# Editing a minibinder against a RelE/ParE family toxin

The target was a type II toxin-antitoxin system RelE/ParE family toxin from Daejeonella sp.

Target sequence: MIEYSLELLPIAEEELNDSFEWYEKQCDELGHEFINEVSHYLSIIERNPLHYPLRYGKDLRFAPLSRFPFLIVYWIEESRDLIVVASLFHTSRRPKKIKNIRKNQ

Starting binder: QKFKDALEKFLFKLNKSFIIFMDELEKNPNVDEVFEDAFKRDEKDYKELKKLSDDPEEIKAIEKAYEKKKKKLKKWKEEEKEDRKEEQ

Co-folded model of the target and the binder:
Amino acid sequence: MIEYSLELLPIAEEELNDSFEWYEKQCDELGHEFINEVSHYLSIIERNPLHYPLRYGKDLRFAPLSRFPFLIVYWIEESRDLIVVASLFHTSRRPKKIKNIRKNQ
Amino acid sequence: QKFKDALEKFLFKLNKSFIIFMDELEKNPNVDEVFEDAFKRDEKDYKELKKLSDDPEEIKAIEKAYEKKKKKLKKWKEEEKEDRKEEQ
Repeated sequence: MIEYSLELLPIAEEELNDSFEWYEKQCDELGHEFINEVSHYLSIIERNPLHYPLRYGKDLRFAPLSRFPFLIVYWIEESRDLIVVASLFHTSRRPKKIKNIRKNQ
Repeated sequence: QKFKDALEKFLFKLNKSFIIFMDELEKNPNVDEVFEDAFKRDEKDYKELKKLSDDPEEIKAIEKAYEKKKKKLKKWKEEEKEDRKEEQ
């Protein structure tokens, strides 16, 4: 069994932190519920990086959250046994924005 | 409790639909078709969510959210058409 390391790109960390603070401002503990759900889906990805199929030009994988309007956007760098989380993408944003994130990586 | 569960399933369905929408935008050159399918999926999903509520305030909130989403998709459609013209 290959064990993958998981890394959040700086922009994904920023998106996670910003969303946490926004949700905590809306309601006590809501930001923590958000983080818990993200952690849940990250653990699914870490245990089986192939769980979510390749999409969007066959380069990216998407894990849809169930309680929040976000996708976890990631890819696998097989040469490094590394899962790269590129974005916590809010589904109110225009999809074209994902293309720009990948180009800067 | 029962409506909160329905709302969670509804949101999950919208998130999955967003993935389908992204795929279609990448693959299908027919912008009108892509957005028509997105409008139809949303219309069905919001209508089903409204049926699960008998609270007038919840129904108003759902309708407001639906109208906001329709405006956003309409704006995205125009932006997508403009972007594809510039790529020519």

All structures and binding outcomes here were predicted by computer and scored by a model, not measured.

## Mutant 1: W76A+E80Q

In the binder's third helix, Trp76 lay against the target's Ser92, Arg93, Arg94 and Pro95, while Glu80 formed a salt bridge with Arg94. Replacing them with alanine and glutamine gave a much lower predicted affinity than the starting binder, which remained the working design.

Ala76 made no lasting contact, and Gln80 only grazed the target's Lys96. Losing a broad aromatic surface and a charge pair probably explained the drop, though their shares could not be separated.

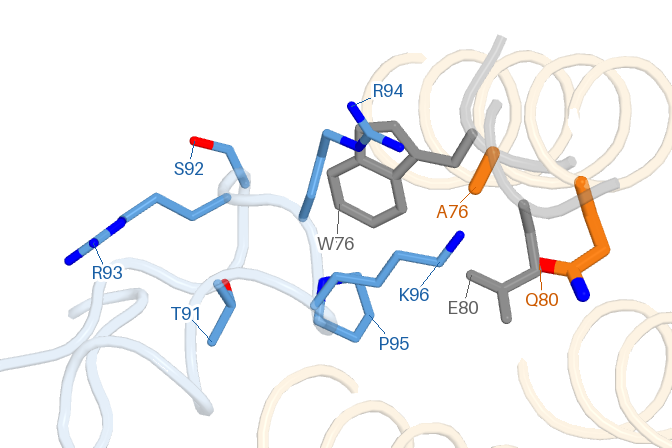
W76A+E80Q beside target residues Thr91 to Lys96, with old side chains in gray, new ones in orange and the target in blue. Throughout, dashed lines are the polar contacts of just the one model drawn; the discussion ignores those that don't recur across predictions.

## Mutant 2: N15Q

Asn15, in the binder's first helix, hydrogen-bonded to the backbone of the target's Leu65 and Phe68 and touched Pro69. Lengthening it to glutamine was predicted to impair binding severely.

Gln15 met the target's Pro64, Pro69 and Thr91, trading the backbone bonds for a bond to Thr91. One extra methylene apparently put the amide out of register with the loop.

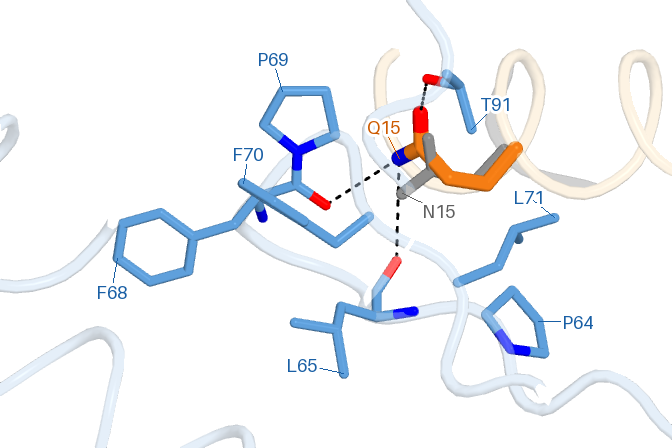
N15Q with the target's Leu65, Phe68, Pro69 and Thr91.

## Mutant 3: L11R

The binder's Leu11 rested on Arg67, Phe68 and Pro69 of the same target loop. With arginine there, predicted affinity was essentially unchanged, and the edit was not kept.

Arg11 preserved those contacts and added the target's Ser66. Its long aliphatic stem could plausibly stand in for leucine.

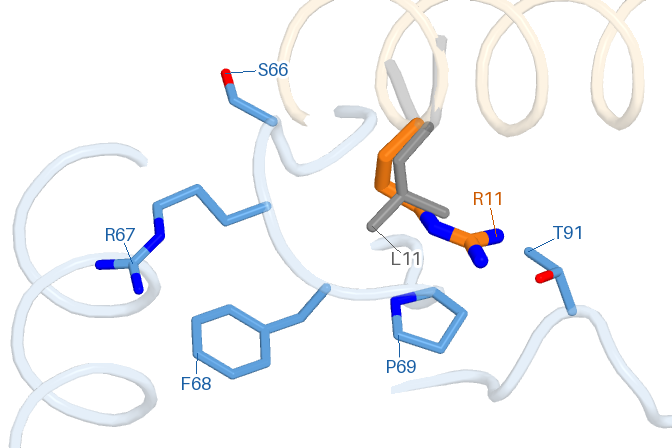
L11R beside the target's Ser66 to Pro69.

## Mutant 4: N15E

This edit put an acid in place of the binder's Asn15, the partner of the target's Leu65 and Phe68 backbone. The mutant was far inferior by the score.

Glu15 touched the target's Pro69 and bonded to the Phe70 backbone instead. Besides being longer, a carboxylate cannot donate hydrogen bonds as an amide does, so it probably could not reproduce the original pattern.

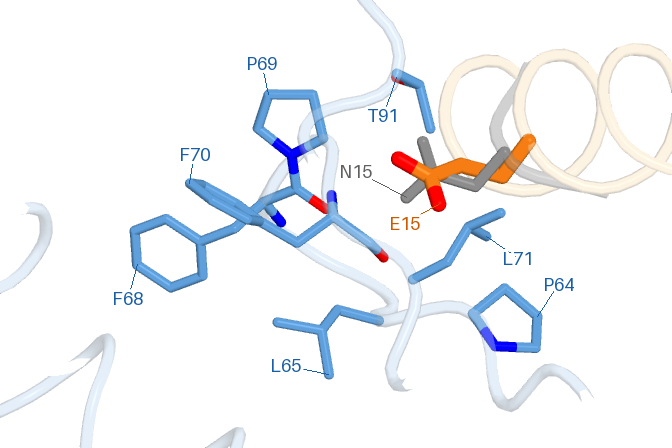
N15E with the target's Leu65, Phe68, Pro69 and Phe70.

## Mutant 5: F12N

The binder's Phe12, which covered the target's Pro64, Leu65 and Ser66, became asparagine. Predicted binding held about level, and phenylalanine stayed.

Asn12 still touched the target's Ser66 and hydrogen-bonded to the Leu65 backbone. That bond may have offset the lost ring.

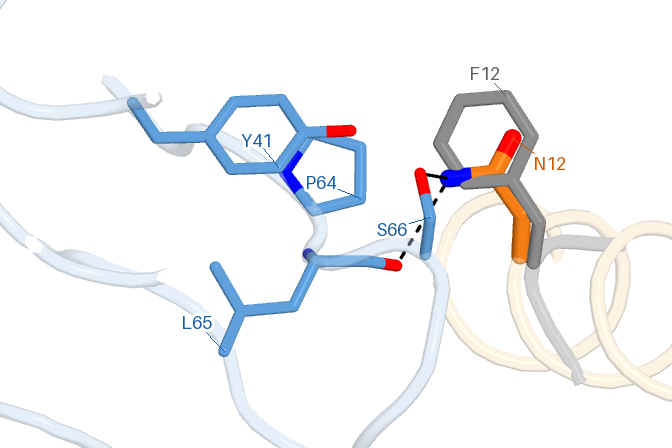
F12N beside the target's Pro64, Leu65 and Ser66.

## Mutant 6: E8R+E79D

The binder's Glu8 leaned on the target's Arg67, and its Glu79 held the target's Arg94 through a salt bridge and a backbone hydrogen bond. Reversing the first charge and shortening the second acid lowered predicted affinity.

Arg8 still touched the target's Arg67, now positive against positive. Asp79 kept the backbone bond but lost the salt bridge. Either change could have been responsible.

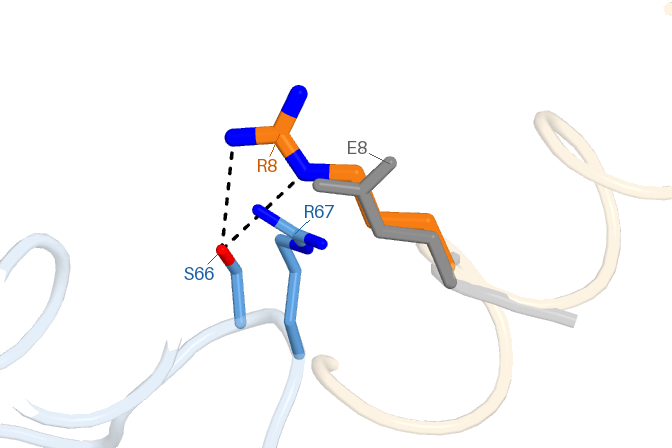
E8R beside the target's Ser66 and Arg67.

## Mutant 7: F21I

Phe21, in the binder's first helix, sat against the target's Pro95. Isoleucine in its place was predicted to impair binding greatly.

Ile21 had no stable partner. The binder's Met22 also lost the target's Phe62 and Pro95, and its Asp23 lost a bond to the target's Tyr56 backbone. A shorter, beta-branched side chain probably failed to reach the proline, loosening its neighbors too.

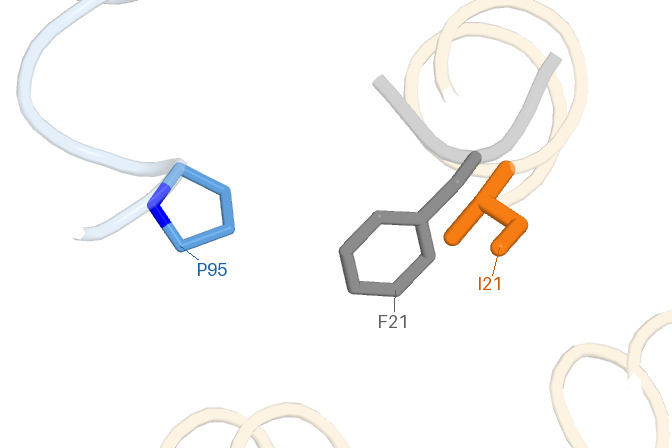
F21I beside the target's Pro95.

## Mutant 8: E8K

Here the binder's Glu8, next to the target's Arg67, became lysine with no accompanying edit. The result was inferior by the score.

Lys8 stayed against the target's Arg67, bringing like charges together. Repulsion was the likely cost, and it may also have affected mutant 6.

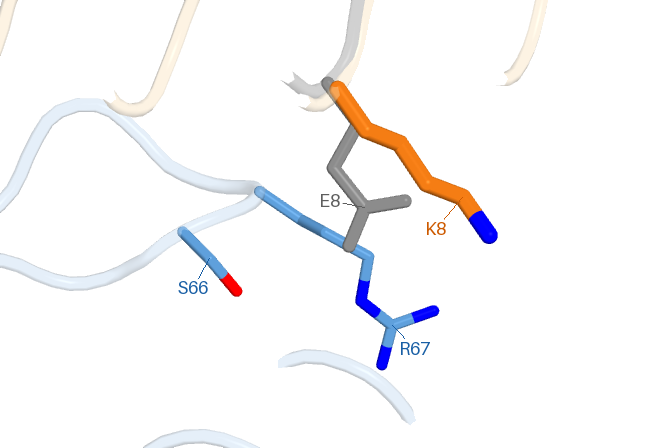
E8K beside the target's Ser66 and Arg67.

## Mutant 9: F21L+L25Y

The binder's Phe21 and Leu25 both touched the target's Pro95. Changing them to leucine and tyrosine left predicted affinity about where it was, so neither was adopted.

Both new residues reached the target's Pro95, and Tyr25 extended to Lys96. Leucine, branching farther out than isoleucine, may have suited position 21 better, although the tyrosine could have compensated.

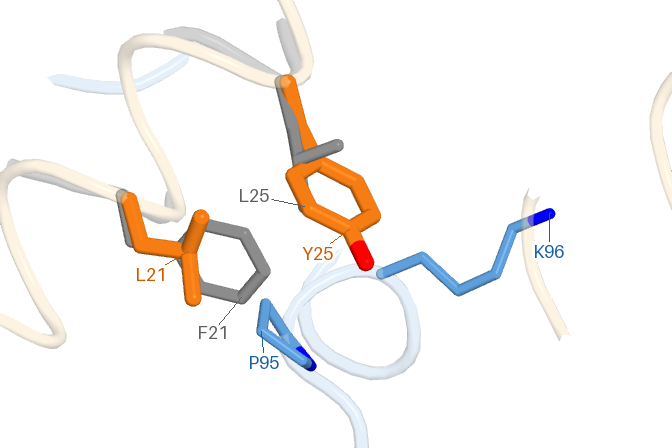
F21L+L25Y beside the target's Pro95 and Lys96.

## Mutant 10: K72L

Lys72, in the binder's third helix, touched the target's Ser92. Leucine there was predicted to improve binding, and this mutant became the working design.

Leu72 touched the same serine. Elsewhere, the binder's Asn15 gained a hydrogen bond to the target's Thr91, while a few packing contacts faded. The contacts did not clearly explain the gain, but removing a positive charge near the target's Arg93 and Arg94 may have helped.

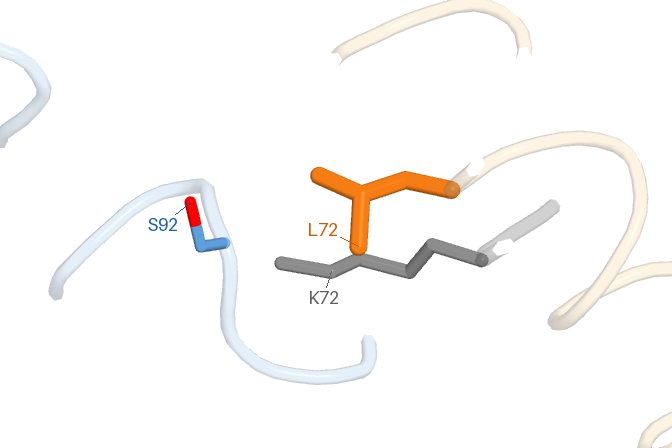
K72L beside the target's Ser92.

## Mutant 11: N15Q

In the new working design, Asn15 bonded to the target's Thr91 as well as the Leu65 and Phe68 backbone. With glutamine substituted, predicted affinity was far lower.

Gln15 bonded to the target's Thr91 and the backbone of Phe68 and Phe70, but missed Leu65. The placement of the bonds seemed to matter more than their abundance.

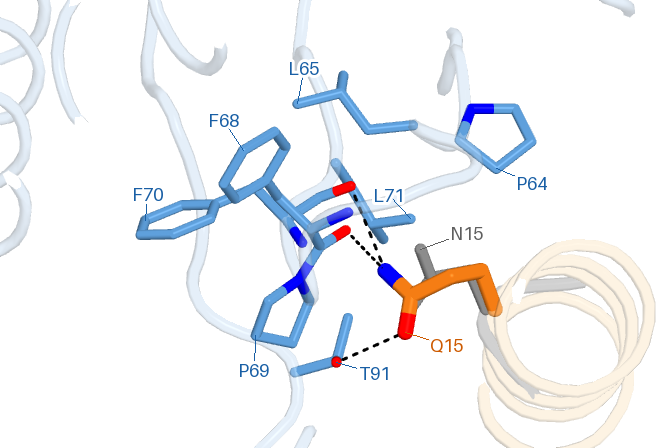
N15Q with the target's Leu65, Phe68, Phe70 and Thr91.

## Mutant 12: F12E+D83F

The binder's Phe12 lay along the target's Pro64 to Ser66, with a backbone bond to Ser66, and its Asp83 formed salt bridges with the target's Arg94 and Lys96. Glutamate and phenylalanine at these positions were predicted to impair binding heavily.

Glu12 retained only packing on the target's Ser66, and Phe83 merely brushed Arg94, Lys96 and Lys99. Since position 12 had tolerated asparagine, the lost salt bridges were a reasonable suspect, but neither edit was tested alone.

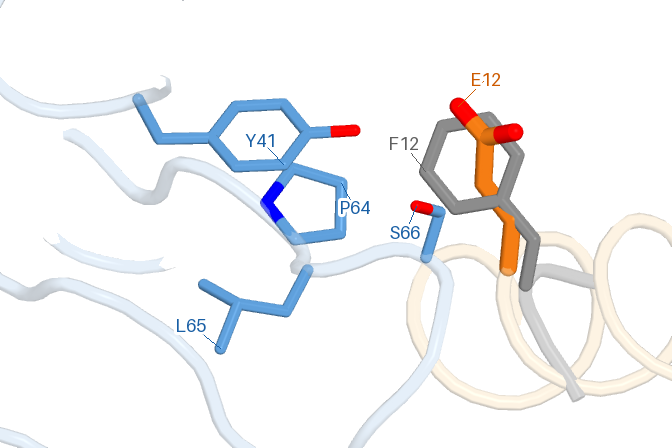
F12E beside the target's Pro64, Leu65 and Ser66.

## Mutant 13: N15Q+K16R

Glutamine replaced the binder's Asn15, bonded to the target's Leu65, Phe68 and Thr91, and arginine replaced its Lys16, which touched the target's Pro64. By the score, the pair was markedly inferior.

Gln15 again missed the target's Leu65, and Arg16 found no consistent contact. N15Q alone had been very costly, so little could be concluded about K16R.

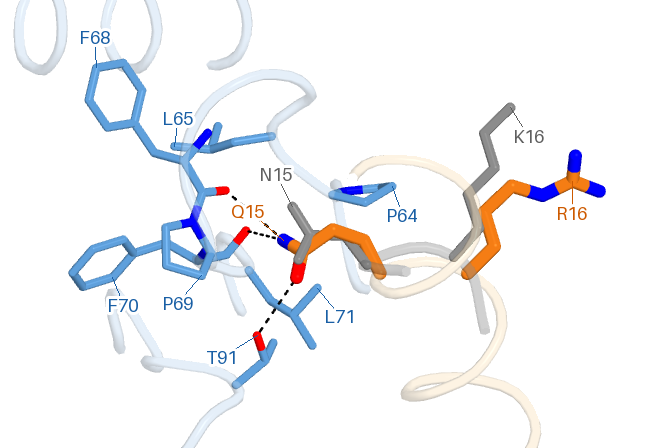
N15Q+K16R with the target's Pro64, Leu65, Phe68 and Thr91.

## Mutant 14: F21S

The binder's Phe21, resting on the target's Pro95, became a small, polar serine. Predicted affinity fell steeply.

Ser21 did not hold the proline, and the binder's Asp23 again lost its bond to the target's Tyr56. This echoed F21I and suggested that the position needed enough nonpolar reach.

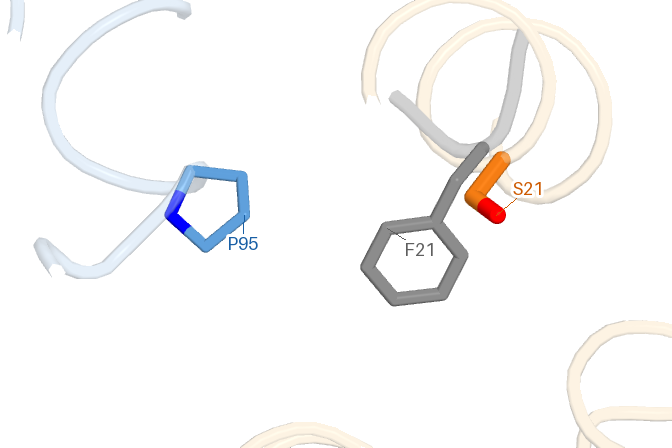
F21S beside the target's Pro95.

## Mutant 15: N15W

Tryptophan took the place of the binder's Asn15, which bonded to the target's Leu65, Phe68 and Thr91. The edit was predicted to impair binding drastically.

The model could not place this binder with confidence, so no contacts could be read. The indole was probably too bulky for the site.

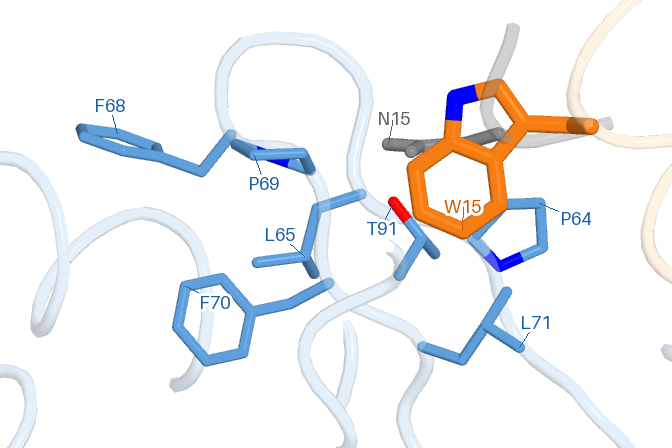
N15W with the target's Leu65, Phe68 and Thr91.

## Mutant 16: L25Y+E79D

The binder's Leu25 touched the target's Pro95, and its Glu79 engaged the target's Arg94. With tyrosine and aspartate, the mutant was comparable by the score and was not carried forward.

Tyr25 only skimmed the target's Lys96, while Asp79 kept its packing and backbone bond to Arg94 without the salt bridge. That bridge thus looked dispensable, pointing toward E8R as the problem in mutant 6.

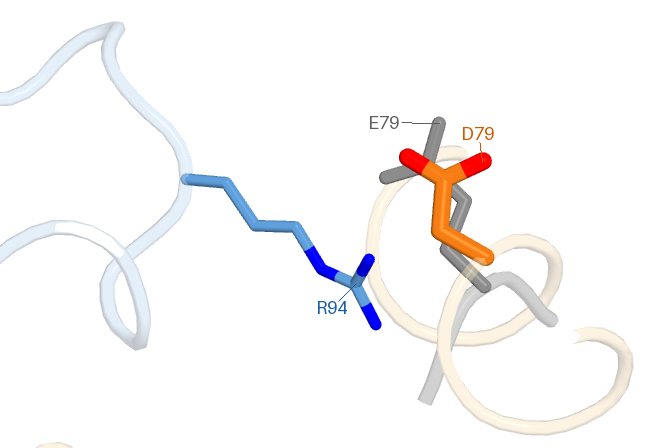
E79D beside the target's Arg94.

## Mutant 17: N15F

Phenylalanine replaced the binder's Asn15, the amide linking it to the target's Leu65, Phe68 and Thr91. Predicted affinity was much lower.

No reliable bound arrangement emerged. A large ring unable to form those hydrogen bonds presumably suited the loop poorly.

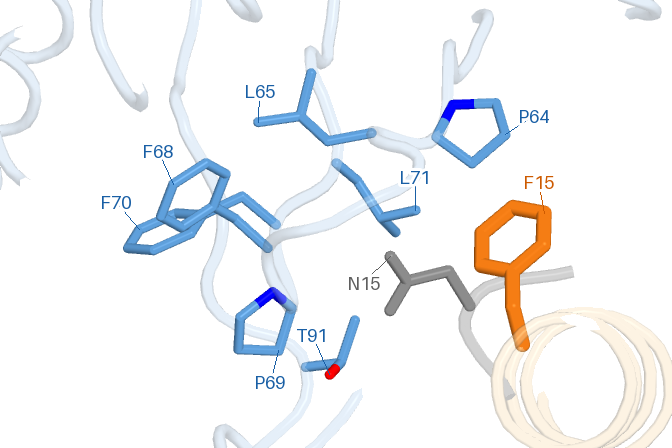
N15F with the target's Leu65, Phe68 and Thr91.

## Mutant 18: L11Q+F18H

The binder's Leu11 now only grazed the target's Ser66 and Arg67, while its Phe18 nestled against the target's Leu71, Phe89, Thr91 and Pro95. Glutamine and histidine at these positions gave a higher predicted affinity, and both edits entered the working design.

Gln11 lay against the target's Arg67, Phe68 and Pro69, whereas His18 kept only Thr91. Renewed contact with the loop may have helped, but the lost hydrophobic packing made the gain hard to explain, and neither edit could be credited alone.

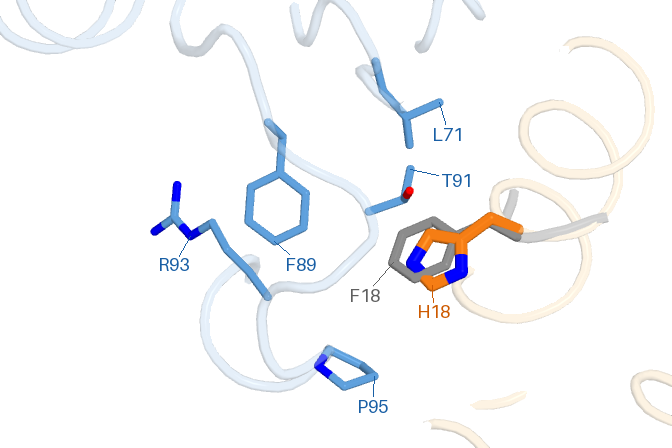
F18H with the target's Leu71, Phe89, Thr91 and Pro95.

## The final design

The best design was mutant 18, carrying L11Q+F18H+K72L. It was far superior to the starting binder by the score, and its interface was predicted with confidence.

Final binder: QKFKDALEKFQFKLNKSHIIFMDELEKNPNVDEVFEDAFKRDEKDYKELKKLSDDPEEIKAIEKAYEKKKKLLKKWKEEEKEDRKEEQ

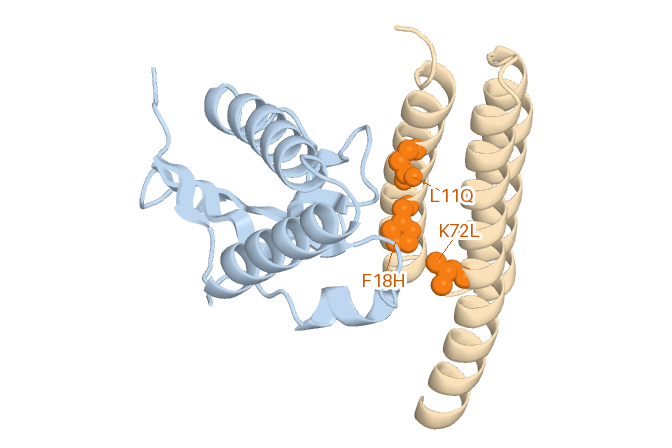
The final complex, with the target in pale blue, the binder in pale orange and side chains differing from the start as orange spheres.

## What the predictions favored

At the target's Leu65 to Pro69 loop, the predictions favored asparagine at binder position 15, bonding to the backbone. Longer, acidic and aromatic replacements all fared far worse. Nearby, position 11 accepted leucine, arginine or glutamine, and position 12 accepted phenylalanine or asparagine. Glutamate was preferred to a positive residue at position 8, facing the target's Arg67.

Along the target's Ser92 to Lys96 stretch, the predictions favored nonpolar contact with Pro95 from binder position 21: phenylalanine, or leucine when paired with Tyr25, but not isoleucine or serine. Leucine was preferred to lysine at position 72. The binder's Trp76 and its acids facing the target's Arg94 and Lys96, especially Asp83, looked worth keeping, although that evidence came from paired edits. Histidine at position 18 was supported only together with Gln11.

The binder's Ile19, Asp23 and Glu26 also held the target around Arg55, Tyr56 and Phe62, but were never varied. Overall, the predictions favored a precisely placed small amide, nonpolar cover for the target's Pro95, and avoiding positive charge at binder positions 8 and 72.